A binder for this site on acyl carrier protein faces a mixed chemical problem: aromatic and aliphatic side chains lie among charged and polar ones, across helices and loops. Covering nonpolar surface releases water, but burying a polar group without a partner costs energy.

Target sequence: MRHEWGQQPVIPVAGSRRKHGPADFTFAWRCTVDVYERVKRIIVDQLGVDEAKVTPEARFRQDLEADSLDLVELIMAFEEEFGGEISDEDAQKITSVGEAVNYLQSHMKE

Starting antibody Fv: VH: EVHLVESGGALVKPGGSLKLSCAASGFTISLAMSSWVRQTPDKRLEWVATIMPGGNSKYYPDSVKGQFTISRDNAKNTLYLQMSSLKSEDTAMYYCSIKGIDFKMYWGQGTSVTVSS VL: DVLMTQTPLSLPVSLGDQASISCKSSQSLLDDDDDDELEWYLQKPGQSPKLLVYKVSVLYSGVPDRFSGSGSGTDFTLKISRVEAEDLGTYYCFQAIRNNAAFGGGTKLEIK

The predicted pose of the binder on its target:
């Protein structure tokens, strides 16, 4: 029975963010959290809601009491913060805070 | 009021396959970093799979890479672990573990997998 | 691979004692922002693990302040200033740097 003896991987410790591929899920997680925090700030600023209400499960209309104008303004603020355009079709699919975070994480990475 | 319910654990023979499920309620699983962690009979905890929110990024240790597949069904709010080519060392209690982007963390109660002749 | 070594494996105590649990990693756990990604979990008999501490020293919601985490780089410590009966169980350290996430081997806190 032949086995390759394991190499001891050297994982560099860096003082800056590492740009390794999909194997570095700590970095991917921190990026997702950053998007959430930025989205939450926009929602609190635009809607004037209590920060504690802005959970990932919160729905813009039902839980944060956004009207149609509020939603248009939120979409525009997201476009400005993250760079890019959100189509009307995609905007209609964004009904909760978490859906906004998922969309922005996937489409507007900077 | 978050509940995570694992299911699918069974007694199987070596070489067999199982698919574990973790049904979430009170929490939107697509917004979480979702993991499977197993506890072997000697009480060691082993991470075996993670799937990231938003994307298709999936992570495994070398010990189960190519053997286990994590997946998520957002419409059913359910996490899965497909296990194949099972070995006696895969005998464990399998937990799902969910970490939300708001830092709230949840564990299920576990589902038992026994691989024995 | 990052190996996590916990000591002691068993820690017998009397209620009211101080307790100290060590976790050493084979490589530094420091991140880009100098935030270590080390976590501590407690598993009581018959229960799933529960998060106690994240980012080395931040207490999870509902965790009493008699718990404290410290350390940096490769050496980390969990302390309990006055052990209570509800603190008994097995403690695990955990890190998830890159694709090499790992738990320590566990430390069982039990009555003498």
């Amino acid at each position: 029975m032949r086995h390759e003896w394991g190499q001891q991987p050297v994982i560099p410790v860096a003082g800056s963010r590492r740009k390794h591929g999909p194997a570095d899920f700590t970095f991917a997680w921190r990026c997702t959290v950053d998007v959430y925090e930025r989205v939450k700030r926009i929602i609190v600023d635009q809607l004037g809601v209590d920060e504690a209400k802005v959970t990932p499960e919160a729905r813009f209309r039902q839980d944060l009491e956004a009207d149609s104008l509020d939603l248009v303004e939120l979409i525009m603020a997201f476009e400005e913060e993250f760079g890019g355009e959100i189509s009307d079709e995609d905007a209609q699919k964004i009904t909760s805070v978490g859906e906004a975070v998922n969309y922005l994480q996937s489409h507007m990475k900077e | 009021e978050v509940h995570l319910v694992e299911s699918g654990g069974a007694l199987v023979k070596p070489g067999g396959s199982l698919k574990l499920s973790c049904a979430a309620s009170g929490f939107t699983i697509s917004l979480a970093m979702s993991s499977w962690v197993r506890q072997t009979p000697d009480k060691r905890l082993e991470w075996v799979a993670t799937i990231m929110p938003g994307g298709n990024s999936k992570y495994y240790p070398d010990s189960v890479k190519g053997q286990f597949t994590i997946s998520r069904d957002n419409a059913k709010n359910t996490l899965y672990l497909q296990m194949s080519s099972l070995k006696s060392e895969d005998t464990a209690m399998y937990y799902c573990s969910i970490k939300g982007i708001d830092f709230k963390m949840y564990w299920g109660q576990g589902t038992s997998v026994t691989v024995s002749s | 691979d990052v190996l996590m070594t916990q000591t002691p494996l068993s820690l017998p105590v009397s209620l009211g004692d101080q307790a100290s649990i060590s976790c050493k990693s084979s490589q530094s756990l420091l991140d880009d922002d100098d935030d270590d990604e080390l976590e501590w979990y407690l598993q009581k008999p018959g229960q799933s693990p529960k998060l106690l501490v994240y980012k080395v020293s931040v207490l999870y919601s509902g965790v009493p302040d008699r718990f404290s985490g410290s350390g940096s780089g490769t050496d980390f410590t969990l302390k309990i200033s006055r052990v209570e009966a509800e603190d008994l169980g097995t403690y695990y350290c955990f890190q998830a740097i890159r694709n090499n996430a790992a738990f320590g081997g566990g430390t069982k806190l039990e009555i003498k």

H: and L: mark the binder's heavy and light chains, each numbered sequentially; unprefixed residues belong to the target. All structures and outcomes here are computed from models of the complex, not measured. Each variant is made from, and compared with, the working design, the best so far.

## Variant 1

H:L31F replaces a CDR-H1 leucine that rests against P56 and G98. Introducing it greatly increases predicted affinity, and this becomes the working design. The ring keeps those contacts and adds E57 and E99, while the H:T28 backbone hydrogen-bonds to E57. Broader coverage probably explains the gain, which comes despite L:D31 and L:D33 losing salt bridges to R30.

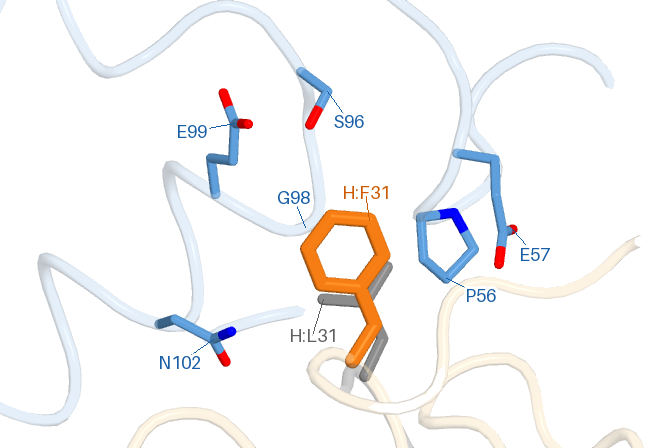
H:L31F near P56, E57, G98 and E99, with the old side chain gray, the new one orange and target residues blue. Dashes in these pictures mark polar contacts in a single prediction; the text counts only contacts that most of the models share.

## Variant 2

H:G54N, H:I101Y, L:D32E and L:R98L come together. H:G54 grazes N102, H:I101 contacts W29, Y36, P56 and V101, L:D32 grazes S16, and L:R98 lies near the like-charged R18. The predicted effect is that binding gets neither stronger nor weaker, so the working design stays. The tyrosine adds T32 and a hydrogen bond to N102, and the leucine meets R18, yet these bring no evident net benefit.

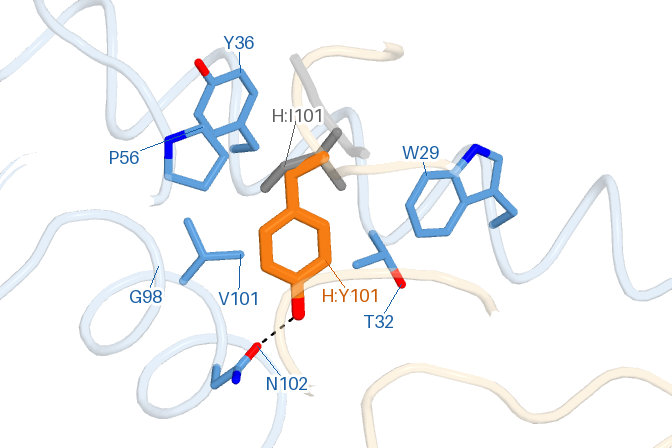
H:I101Y among W29, T32, Y36, P56, V101 and N102.

## Variant 3

H:F31D changes the ring over P56 and its neighbors, and H:D102N an aspartate beside Y36, P56 and E57. L:E37L replaces a salt-bridge partner of R30, and L:A96I an alanine at F25 and T26. Binding is expected to deteriorate sharply, and none is kept. H:D31 hydrogen-bonds to N102 but loses P56, E57 and E99, and the L:E37 salt bridge disappears. Exchanging the ring for a charge near two glutamates is a plausible cause, though not isolated.

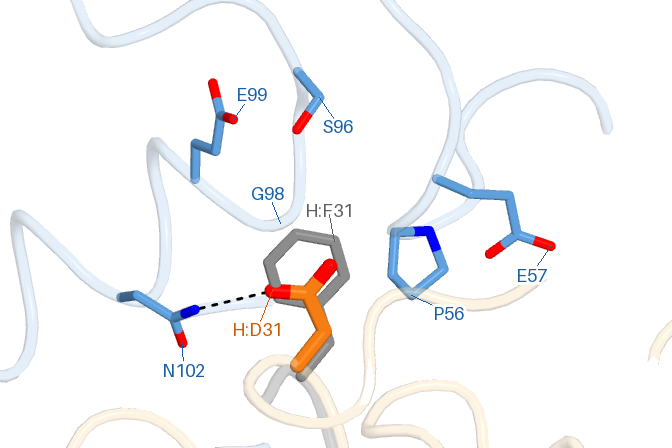
H:F31D near P56, E57, G98, E99 and N102.

## Variant 4

H:M33I alters a CDR-H1 methionine lying against F25 and W29. Introducing it decreases predicted affinity, so methionine stays. Isoleucine touches the same rings, and the contacts alone do not explain the loss. A flexible, unbranched chain may fit them better.

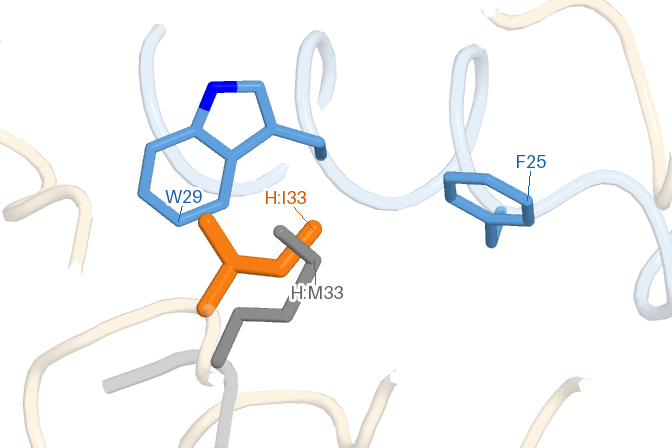
H:M33I beside F25 and W29.

## Variant 5

H:S30N accompanies L:A96I, L:R98G and L:N100S in CDR-L3. The H:S30 backbone bonds to N102, L:A96 meets F25 and T26, L:R98 sits near R18, and L:N100 has no steady partner. The predicted effect is stronger binding, and all four enter the working design. L:G98 forms backbone-to-backbone hydrogen bonds with F25 and T26, L:I96 lies against both, and L:N99 bonds to the F25 backbone. This closer fit may underlie the gain; charge relief alone seems insufficient, since variant 2 also removes the arginine.

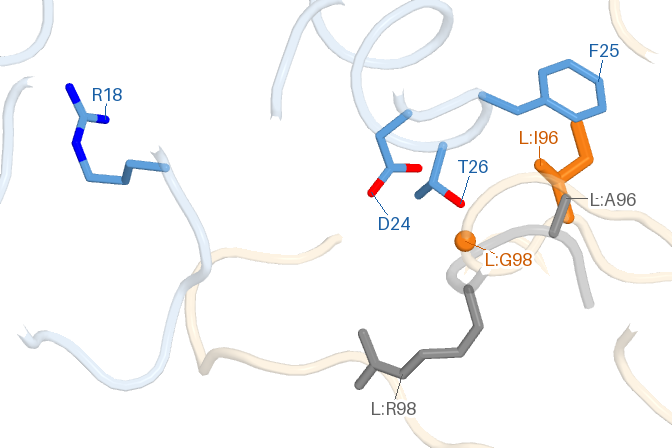
L:R98G and L:A96I near R18, F25 and T26.

## Variant 6

H:F31N, H:M52I, H:I101F and H:F103G all change nonpolar residues. H:F31 and H:I101 flank P56, H:M52 touches A28 and W29, and H:F103 touches W29 and V33. Modeled binding deteriorates, and the set is dropped. H:F101 extends to T32 and N102, but H:N31 trades broad coverage for hydrogen bonds and H:G103 has no steady contact. Losing both original rings may outweigh the additions.

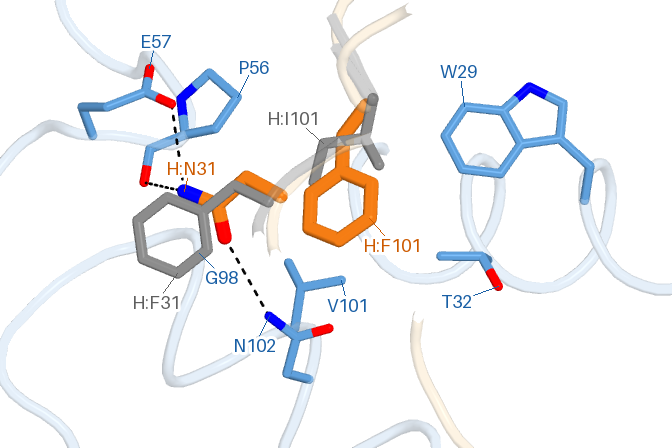
H:I101F and H:F31N around W29, T32, P56, E57 and N102.

## Variant 7

L:D31E lengthens a CDR-L1 aspartate with no steady target contact. Introducing it leaves predicted affinity essentially unchanged, and it is not adopted. The glutamate also finds no lasting partner, so it presumably stays in water.

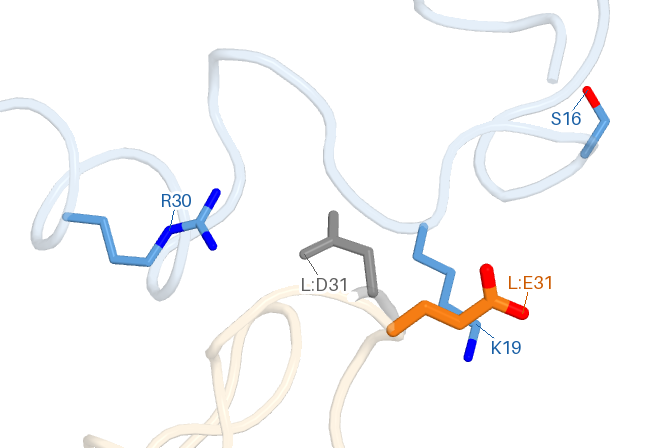
L:D31E with S16, K19 and R30.

## Variant 8

H:G54L adds a side chain where CDR-H2 just brushes N102. The predicted effect is weaker binding, so glycine stays. Leucine reaches V101 and N102, but H:N30 loses its bond to N102 and H:F31 loses E99. The added bulk may displace neighboring contacts.

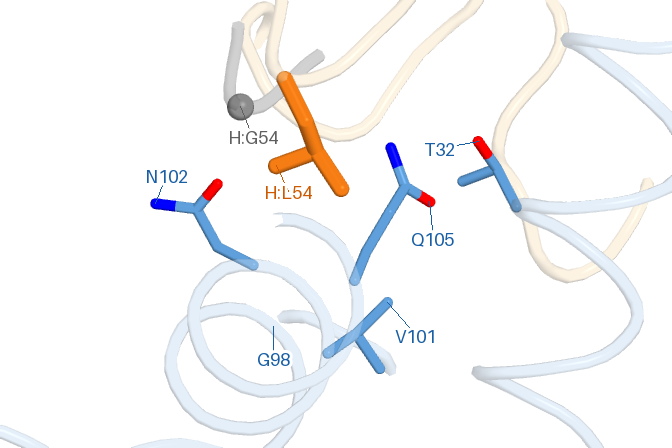
H:G54L near V101 and N102.

## Variant 9

H:M33A, H:Y59R, L:I96L and L:N99L all change residues touching F25; H:Y59 also covers A23 and D24. Binding is expected to deteriorate greatly, and the working design stands. H:R59 bonds to the A23 backbone, but H:A33 and framework H:W47 lose F25, L:L96 loses T26, and L:L99 cannot make the asparagine's hydrogen bond. Loosening the enclosure around F25 is a likely reason.

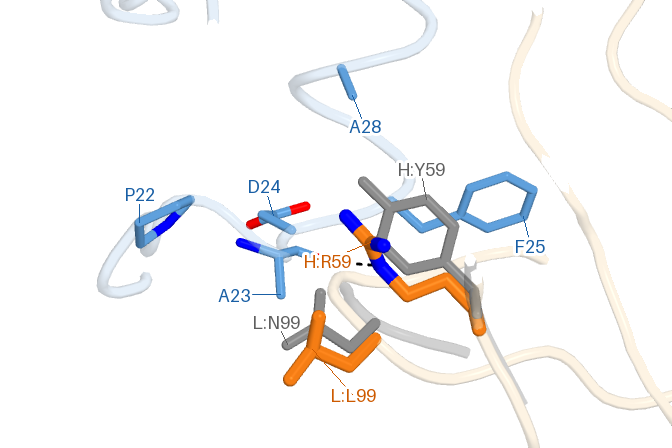
H:Y59R and L:N99L near A23, D24 and F25.

## Variant 10

H:M52I and H:Y59H change the CDR-H2 contacts with A28, W29 and A23 through F25. H:D102S replaces a neighbor of Y36 and P56, and L:L30R one of R17. Introducing them greatly decreases predicted affinity, and all are discarded. H:I52 makes only glancing contacts, H:H59 retains just F25, and H:S102 loses P56. A new salt bridge from L:R30 to D24 apparently cannot offset the thinner packing.

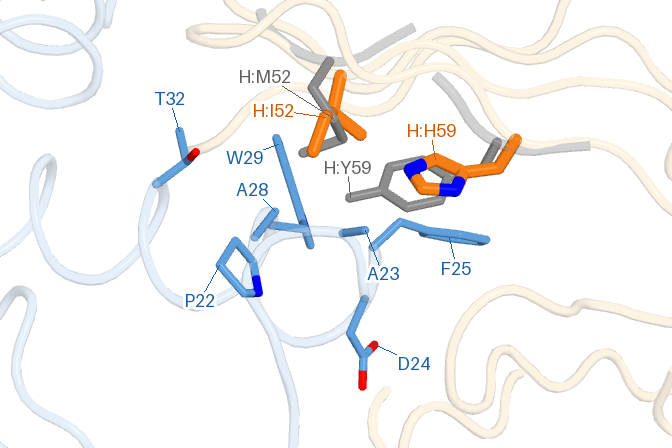
H:Y59H and H:M52I near A23, D24, F25, A28 and W29.

## Variant 11

H:T28R, H:K99N, L:D34H and L:S100I are combined. H:T28 grazes E57, H:K99 lies against W29, L:D34 pairs with R30, and L:S100 brushes F25. The computed effect is weaker binding, so none is retained. Histidine gives up the salt bridge, although L:E37 regains one, and L:N99 loses its bond to F25. These scattered changes identify no single cause.

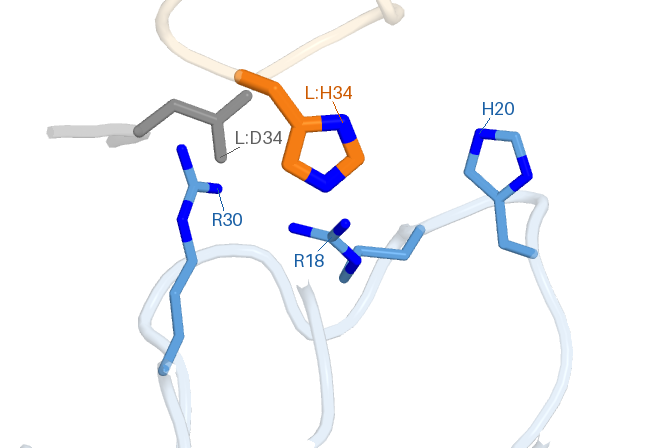
L:D34H near H20 and R30.

## Variant 12

H:T50Y and H:M52Y change residues facing F25, A28 and W29, while H:I101T and H:D102Q change neighbors of Y36 and P56. Predicted binding deteriorates severely, and the variant is set aside. The model finds no reliable placement, so new contacts cannot be read. Crowding by the tyrosines and a smaller nonpolar surface at H:101 are possible explanations.

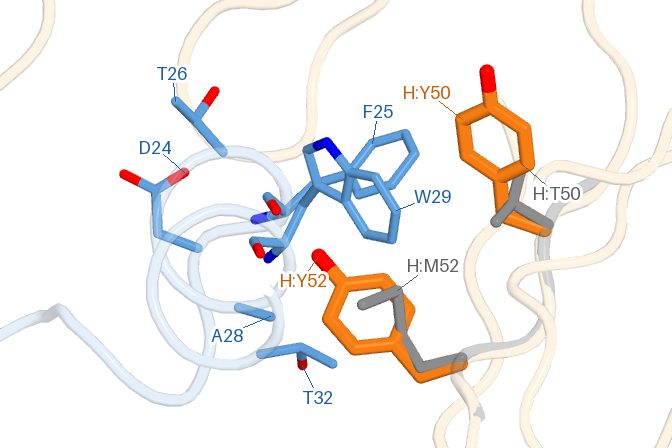
H:M52Y and H:T50Y laid onto the earlier design's pose, near F25, A28 and W29.

## Variant 13

H:G54P, H:Y59L, L:D34F and L:G98E replace, respectively, a light contact with N102, a ring over A23 through F25, a salt bridge to R30, and backbone pairing with F25 and T26. Introducing them decreases predicted affinity, and the working design stays. The binder shifts: L:F34 meets F27, R30 and C31, but the backbone pairing is lost and H:M33 leaves F25. The new patch seemingly does not repay that disruption.

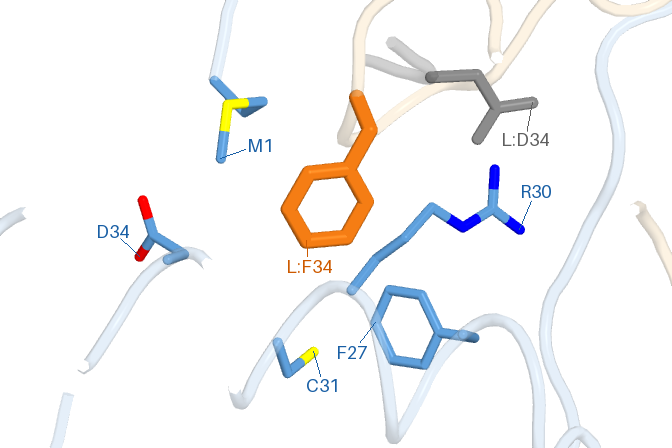
L:D34F near F27, R30 and C31, with the old binder laid onto the new pose.

## Variant 14

H:Y59H and L:G98F change residues beside F25, while H:I101V and H:F103I change CDR-H3 contacts with W29, V101 and V33, among others. The predicted effect is neither stronger nor weaker binding, and none is adopted. H:V101 loses the target's V101, H:I103 keeps only V33, and L:F98 makes only glancing contacts. New contacts from H:M52 to F25 and H:P53 to W29 may compensate, but the tolerance is not clearly explained.

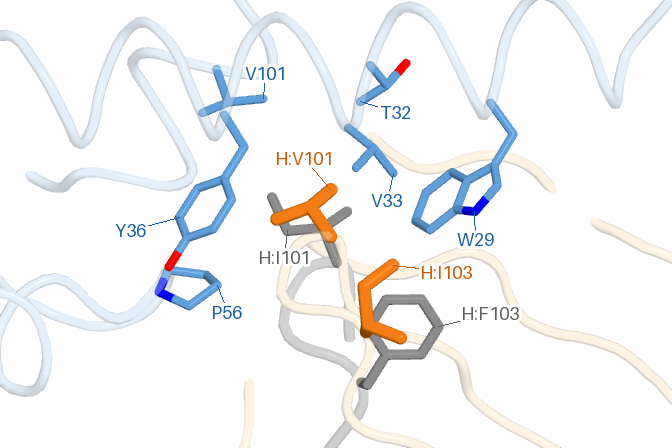
H:I101V and H:F103I near W29, V33, Y36, P56 and V101.

## Variant 15

H:I101Y and H:F103I change neighbors of W29, L:D31E an unpartnered aspartate, and L:N99S a hydrogen-bond donor to F25. Binding is expected to persist unchanged, and the working design stays. Tyrosine again reaches T32 and N102, while H:I103 loses W29 and serine loses the hydrogen bond. Gains and losses may cancel.

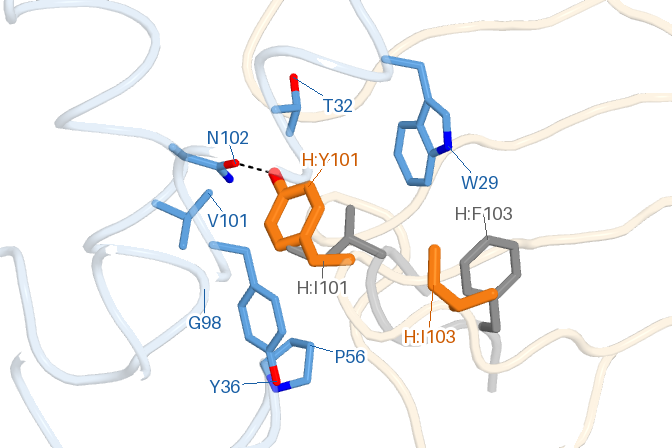
H:I101Y and H:F103I near W29, T32, Y36 and N102.

## Variant 16

H:A32G and L:D31E change residues without steady contacts. H:I101F replaces the isoleucine among W29, Y36, P56 and V101, and L:E37L a glutamate now only brushing W29. Introducing them increases predicted affinity, and all are kept. H:F101 leaves W29 but adds T32 and G98, while L:L37 lies against T26 and W29. Better nonpolar coverage is a plausible reason. However, H:I101F and L:E37L also appear in variants predicted to bind more weakly, so neither earns individual credit.

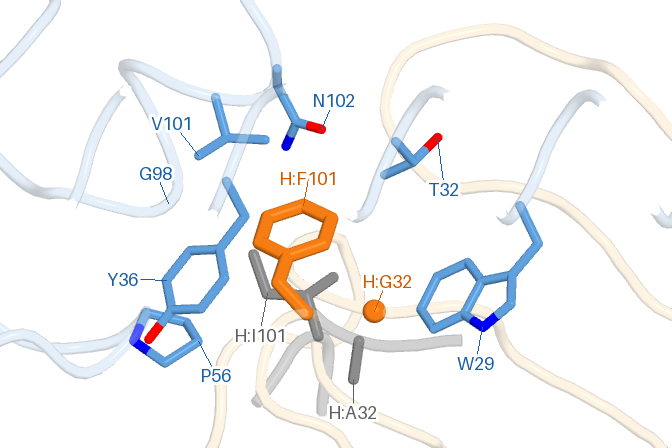
H:I101F and H:A32G near T32, Y36, P56, G98 and V101.

## What the target asks of a binder

The best design overall is variant 16, which includes the substitutions of variants 1 and 5 and is predicted to bind far more strongly than the start.

Final sequence: VH: EVHLVESGGALVKPGGSLKLSCAASGFTINFGMSSWVRQTPDKRLEWVATIMPGGNSKYYPDSVKGQFTISRDNAKNTLYLQMSSLKSEDTAMYYCSIKGFDFKMYWGQGTSVTVSS VL: DVLMTQTPLSLPVSLGDQASISCKSSQSLLEDDDDDLLEWYLQKPGQSPKLLVYKVSVLYSGVPDRFSGSGSGTDFTLKISRVEAEDLGTYYCFQIIGNSAAFGGGTKLEIK

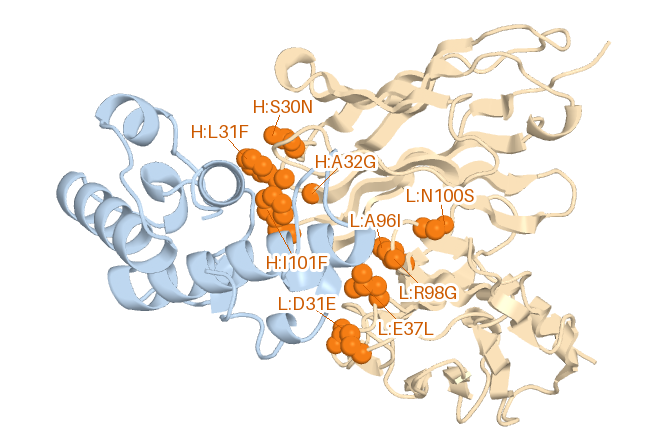
The final complex, with the target pale blue, the binder pale orange and side chains that differ from the start as orange spheres.

The predictions favor nonpolar enclosure of F25 and W29, built from methionines at H:33 and H:52, H:W47, H:Y59, L:I96 and L:L37. Around P56 and G98 they favor aromatic rings: phenylalanine at H:31 is the only gain isolated by a single substitution, and phenylalanine at H:101 suits the final combination. Backbone hydrogen bonds from L:G98 to F25 and T26 accompany this packing, although H:59, H:101, H:103 and L:98 tolerate alternatives in some combinations.

The predictions disfavor isoleucine at H:33 and leucine at H:54 and, less certainly, small polar residues at H:31 or replacement of H:M52. Salt bridges to R30 appear dispensable, and an added hydrogen bond or charge pair is not expected to repay the loss of well-fitted nonpolar contact.